Client: What is the target, and where is the site?

Consultant: It is a phage head closure protein, or possibly one domain of it. The site is a largely hydrophobic helical stretch, the loop after it and nearby strand residues.

Client: Here is the target sequence: MKYKSDINTCNSGIVSIGTDKKTKTKYGGQINVKSIGDLANVHRFFFEELSKRERDFLMVSALGHSLSMKIKIPFNTLVKSKQYAVIGKDLFTISYIDHDKYCENLFLYLESVTKDE

And the starting nanobody: EVQLVESGGGLVRAGGSLRLSCAASLRTSDSTSRAMGWFRQDPGKEREFVAAINWNNGRTSYPDSVKGRFTISKDNARNAVYLQMNNLKPEDTAVYYCAVVVLHLSTGEFDEYWGQGTQVTVSS

Consultant: Numbering runs sequentially along each chain, with no antibody scheme. All structures and binding effects here come from computation, not experiment. The nanobody's framework and CDR3 cover the target's helical residues from E54 to L63, while CDR2 reaches the target's G64, H65 and E111. Substitutions are always in the binder, and each candidate is compared with the template, the best design so far.

Client: What does R34K do in CDR1?

Consultant: It comes out level in the prediction. Arginine only grazes the target's A62, and lysine does the same with the same charge. The starting design remains the template.

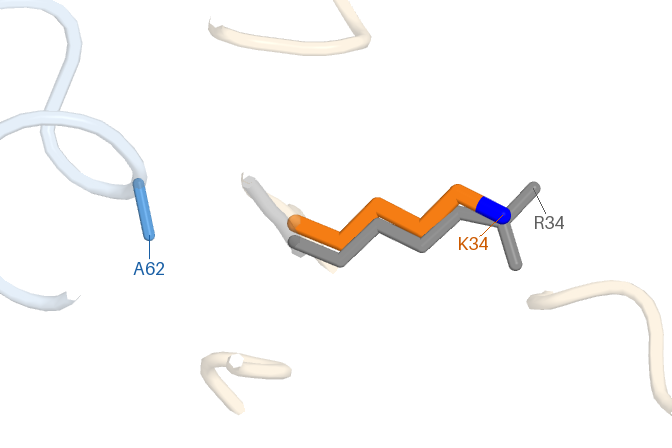
R34K beside the target's A62, with the old side chain gray, the new one orange and target residues blue. Throughout, dashed lines are the polar contacts of just the one model drawn; the text follows the consensus of the predictions, so the two can differ.

Client: And R59Y, in CDR2?

Consultant: That candidate comes out behind. The arginine hydrogen-bonds to the backbone of the target's G64, rests against H65 and forms a salt bridge with E111. The tyrosine version has no reliable pose, but losing the positive charge facing E111 is a plausible cause.

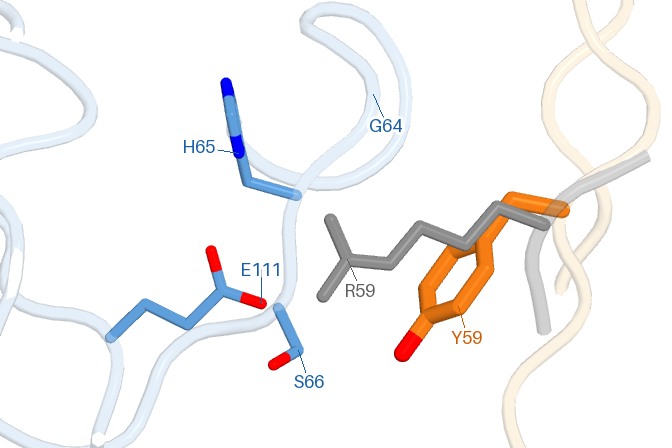
R59Y with the target's G64, H65, S66 and E111.

Client: How about N54E in CDR2 together with A99F in CDR3?

Consultant: The pair falls behind in the prediction. The binder's N54 hydrogen-bonds to the backbone of the target's S61 and A62, while A99 only brushes the target's L58. Glutamate cannot donate such bonds and phenylalanine needs more room, but the candidate cannot be placed with confidence, and either could be responsible.

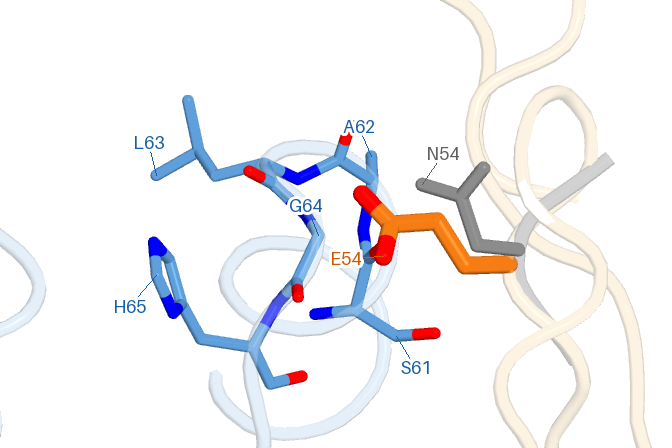
N54E, laid onto the earlier design's pose, with the target's S61, A62, L63, G64 and H65.

Client: What happens with F110H?

Consultant: The prediction puts it behind. This CDR3 phenylalanine lies against the target's M59 and L63. No dependable pose emerges with histidine, whose smaller, more polar ring probably suits those greasy side chains less well.

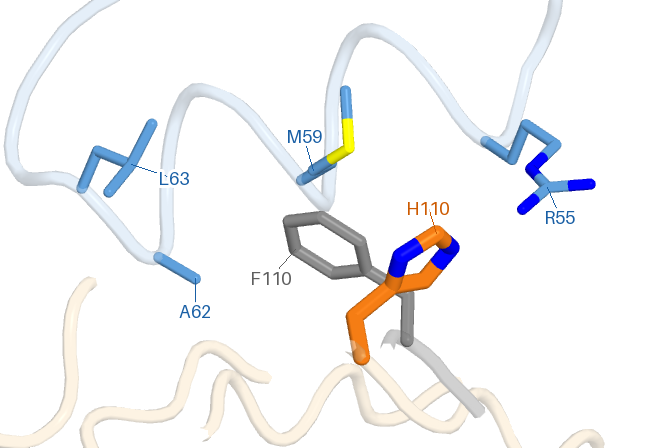
F110H with the target's R55, M59, A62 and L63.

Client: And S61Q, in the binder's CDR2?

Consultant: It comes out ahead and becomes the template. Serine hardly reaches the target's S66, whereas the longer glutamine packs against it and hydrogen-bonds to the backbone of L67. The binder's R59 loses its hydrogen bond to the target's G64, so the new hold on the loop seems to outweigh that loss.

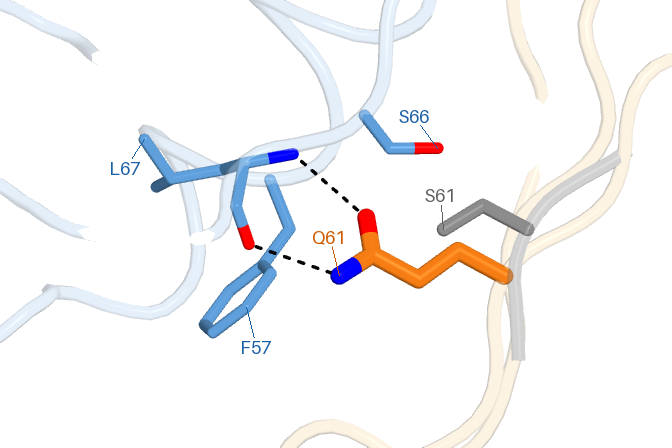
S61Q with the target's F57, S66 and L67.

Client: What about S33I in CDR1, combined with Q61S?

Consultant: Together they land far behind, with no trustworthy pose. Returning to serine removes the glutamine that reaches the target's S66 and L67. The binder's S33 has no stable target contact in this template, and this candidate alone cannot apportion the loss.

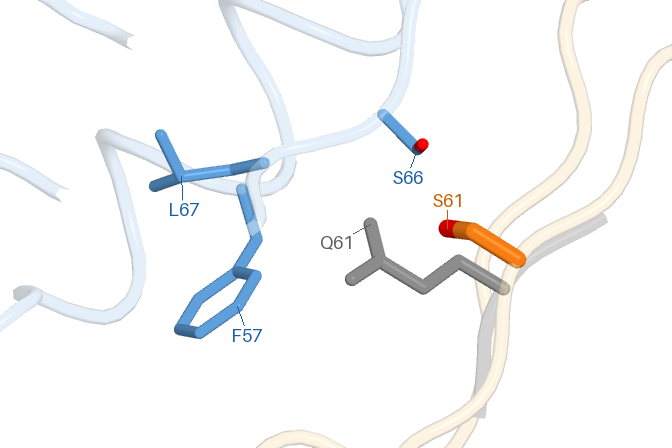
Q61S with the target's F57, S66 and L67.

Client: And S33I by itself?

Consultant: It comes out behind, though less so than the pair, which fits a separate contribution from the binder's Q61. The template's contacts do not explain the drop, and the isoleucine version's placement is uncertain. In the starting design S33 does hydrogen-bond to the backbone of the target's A62, so a small polar residue may matter here.

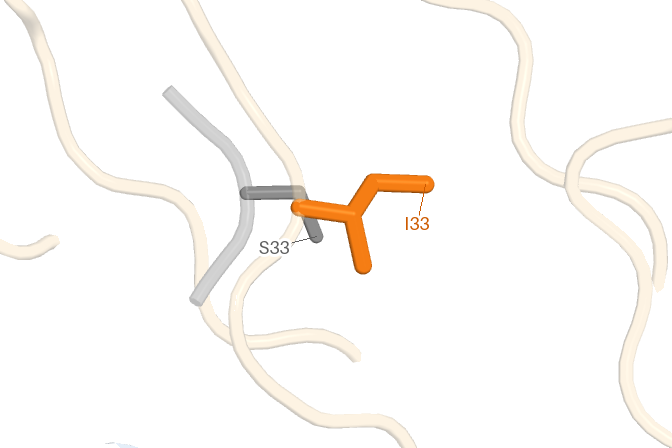
S33I, with no target residue close enough to be drawn.

Client: How does E112Q fare in CDR3?

Consultant: The prediction is essentially unchanged, so the template stays. Glutamate both packs against the target's R55 and forms a salt bridge with it, and glutamine keeps only the packing. That charge pair apparently adds little, as is common for salt bridges exposed to water.

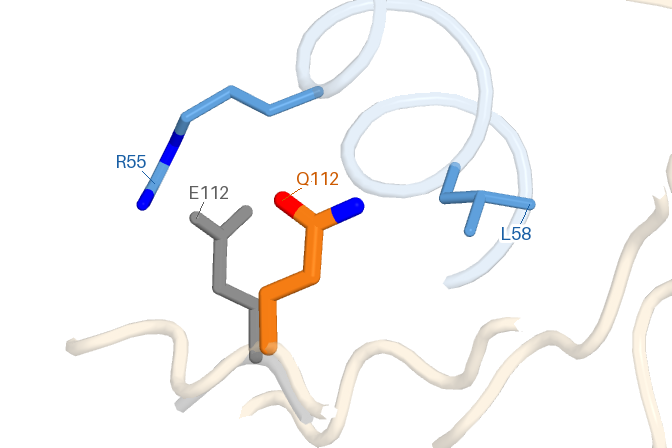
E112Q with the target's R55 and L58.

Client: What of R59Y with Q61H?

Consultant: This candidate comes out far behind. It replaces both the arginine paired with the target's E111 and the glutamine contacting S66 and L67, and its pose is unresolved. R59Y alone already trailed on the starting design. Histidine may add to the loss, but its share is not isolated.

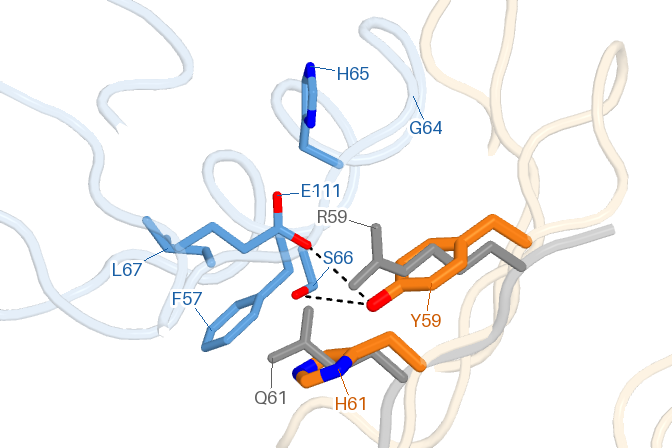
Q61H and R59Y with the target's F57, G64, H65, S66, L67 and E111.

Client: And N57R, also in CDR2?

Consultant: It finishes about even with the template and is not kept. Asparagine only skims the target's G64, and arginine finds no lasting partner. A positive charge with nothing to pair with seems to bring no benefit.

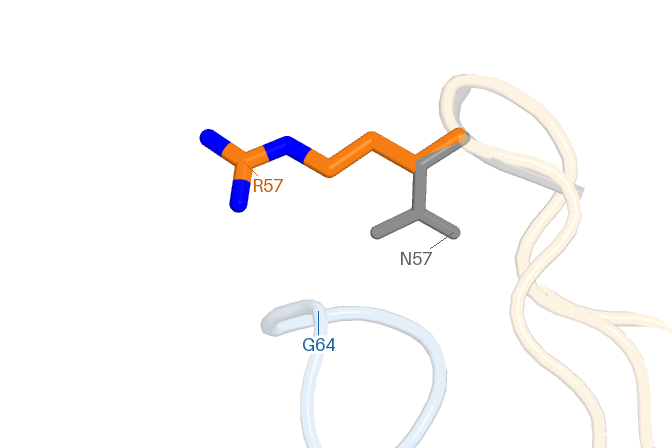
N57R near the target's G64.

Client: What does L103D do?

Consultant: It drops far behind in the prediction. This CDR3 leucine sits against the target's L63. The aspartate version yields no convincing pose, probably because a charged group gives up favorable contact with water and gains little beside a hydrophobic side chain.

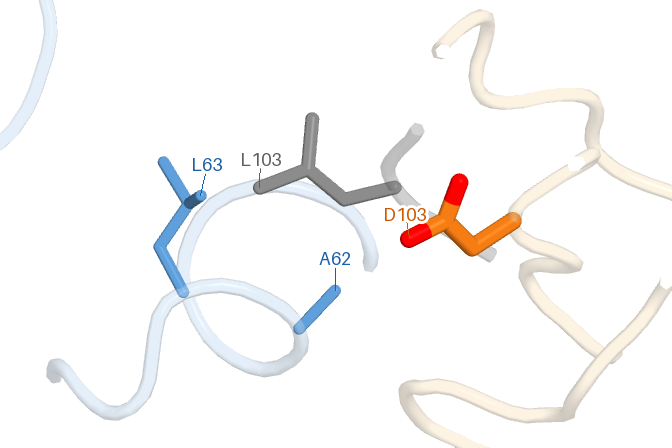
L103D with the target's A62 and L63.

Client: And N54L?

Consultant: Far behind is where the prediction puts it. In the template, the binder's N54 hydrogen-bonds with the target's S61, including its backbone. Leucine is similar in size, but its side chain cannot hydrogen-bond, and the pose becomes uncertain. Along with the earlier glutamate candidate, this suggests a need for a short polar side chain that can donate a hydrogen bond.

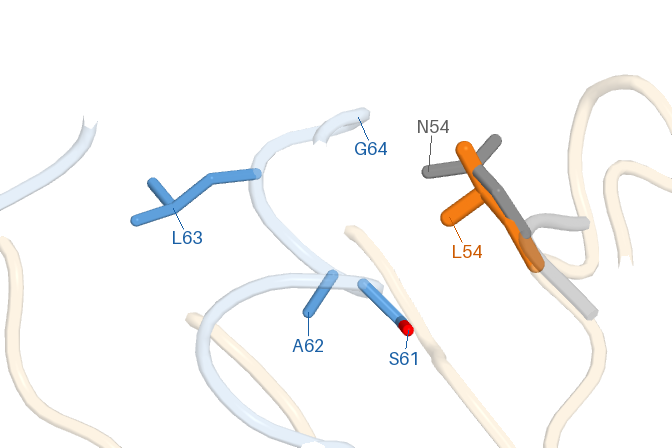
N54L with the target's S61, A62, L63 and G64.

Client: How do R34F and R59N do together?

Consultant: They come out behind, without a reliable pose. The binder's R34 has only marginal contact with the target's A62, whereas R59 pairs with E111. Short, neutral asparagine cannot make that salt bridge, which makes it the likelier cause, though phenylalanine may contribute.

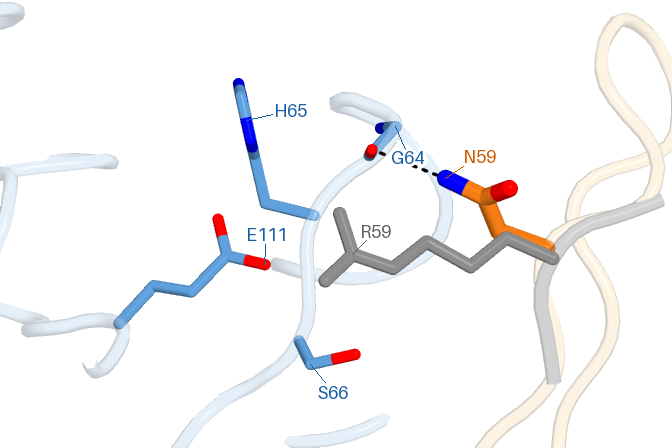
R59N with the target's G64, H65, S66 and E111.

Client: And R34L with R59K?

Consultant: This pair comes out ahead, and both substitutions enter the template. Lysine keeps the salt bridge to the target's E111 and adds packing against H65, while leucine grazes A62 just as arginine did. The contacts point toward lysine, a flexible way to retain the charge, but neither substitution appears alone.

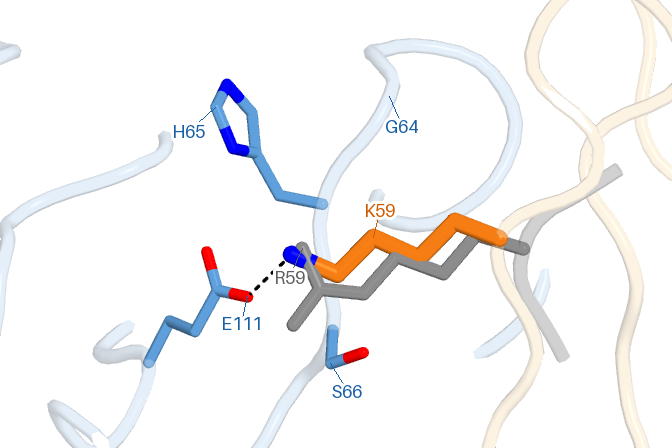
R59K with the target's G64, H65, S66 and E111.

Client: What does L34A do from there?

Consultant: It holds level in the prediction, and leucine stays. Both residues make only glancing contact with the target's A62. Elsewhere, the binder's E112 loses its salt bridge to the target's R55, again suggesting that this pairing is dispensable.

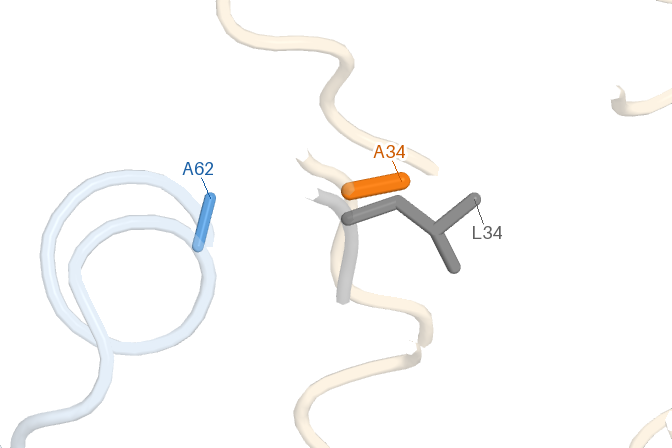
L34A beside the target's A62.

Client: And A52V, in CDR2?

Consultant: The prediction places it ahead, making it the new template. Alanine scarcely reaches the target's L58 and S61, while valine packs against both, its extra methyl groups apparently filling spare room beside the helix. The binder's Q61 also gains contact with the target's F57, and the binder's F110 with the target's Y96, so the whole interface may seat more snugly.

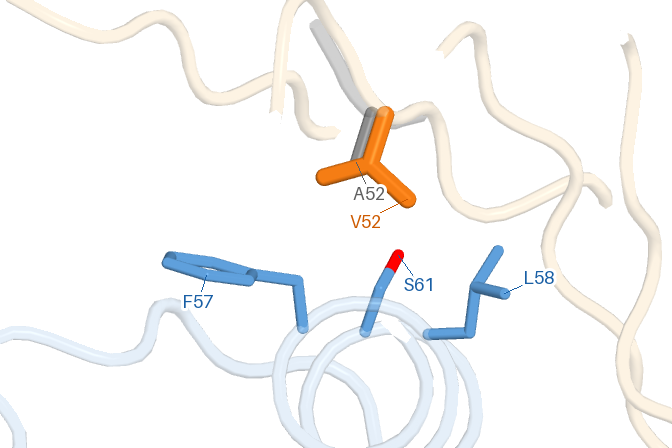
A52V with the target's F57, L58 and S61.

Client: What about V101Y with D111G, both in CDR3?

Consultant: They come out roughly level and are not carried forward. Valine packs against the target's L58 and M59, and tyrosine extends that to R55 and A62. However, the binder's L103 loses the target's L63, and F110 loses both M59 and L63, so gains and losses may cancel. Binder position 111 has no consistent target contact either way, though glycine could alter the loop's shape.

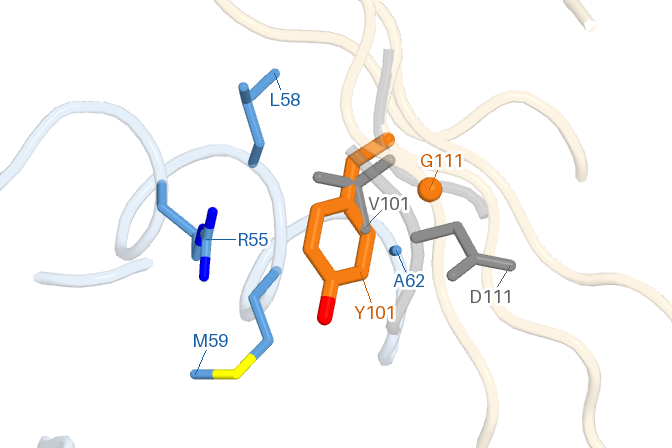
V101Y and D111G with the target's R55, L58, M59 and A62.

Client: And L34Y?

Consultant: It makes no real difference to the prediction, so the template stands. Tyrosine, like leucine, only brushes the target's A62, which suggests that this side chain contributes little to the interface whatever its size.

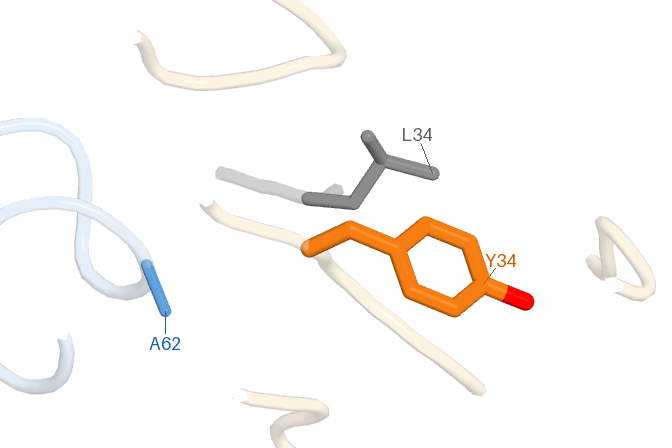
L34Y beside the target's A62.

Client: Which design is best overall?

Consultant: The one carrying R34L, A52V, R59K and S61Q. It comes out far ahead of the start in the prediction, although its modelled interface is only moderately confident and real binding is unknown.

Its sequence is: EVQLVESGGGLVRAGGSLRLSCAASLRTSDSTSLAMGWFRQDPGKEREFVAVINWNNGKTQYPDSVKGRFTISKDNARNAVYLQMNNLKPEDTAVYYCAVVVLHLSTGEFDEYWGQGTQVTVSS

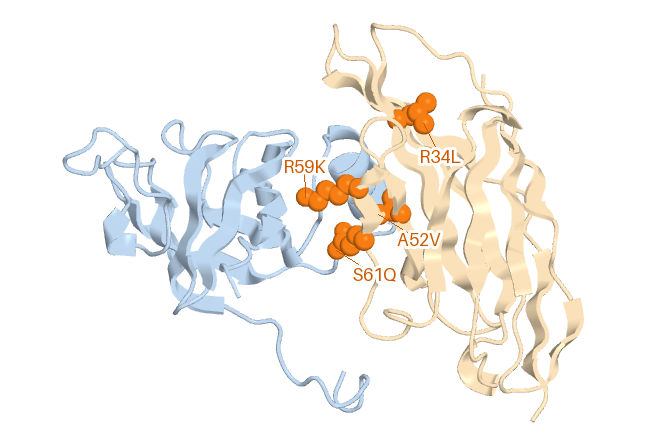
The final complex, with the target pale blue, the binder pale orange and side chains that differ from the start as orange spheres.

Client: So what does this target want from a binder?

Consultant: The predictions favor hydrophobic cover for the helix. The binder's V52 and V101 meet the target's L58, while L103 and F110 cover its L63, with F110 also reaching M59 and Y96. Framework residues F39, R47, F49 and W114 lie against the target's E54, F57 and L58, though their importance is untested.

Toward the loop, the predictions favor well-placed polar groups: asparagine at binder position 54 for the target's S61, glutamine at 61 to reach the backbone of the target's L67, and a positive residue at 59, lysine in the best design, for the target's E111. Serine is worth keeping at binder position 33, while positions 34, 57 and 112 appear more tolerant.

They disfavor charged or polar replacements at binder positions 103 and 110, neutral ones at 59, and hydrophobic ones at 33 and 54. Added bulk seems useful where it fills a gap, but brings no predicted gain when neighboring contacts are lost in exchange.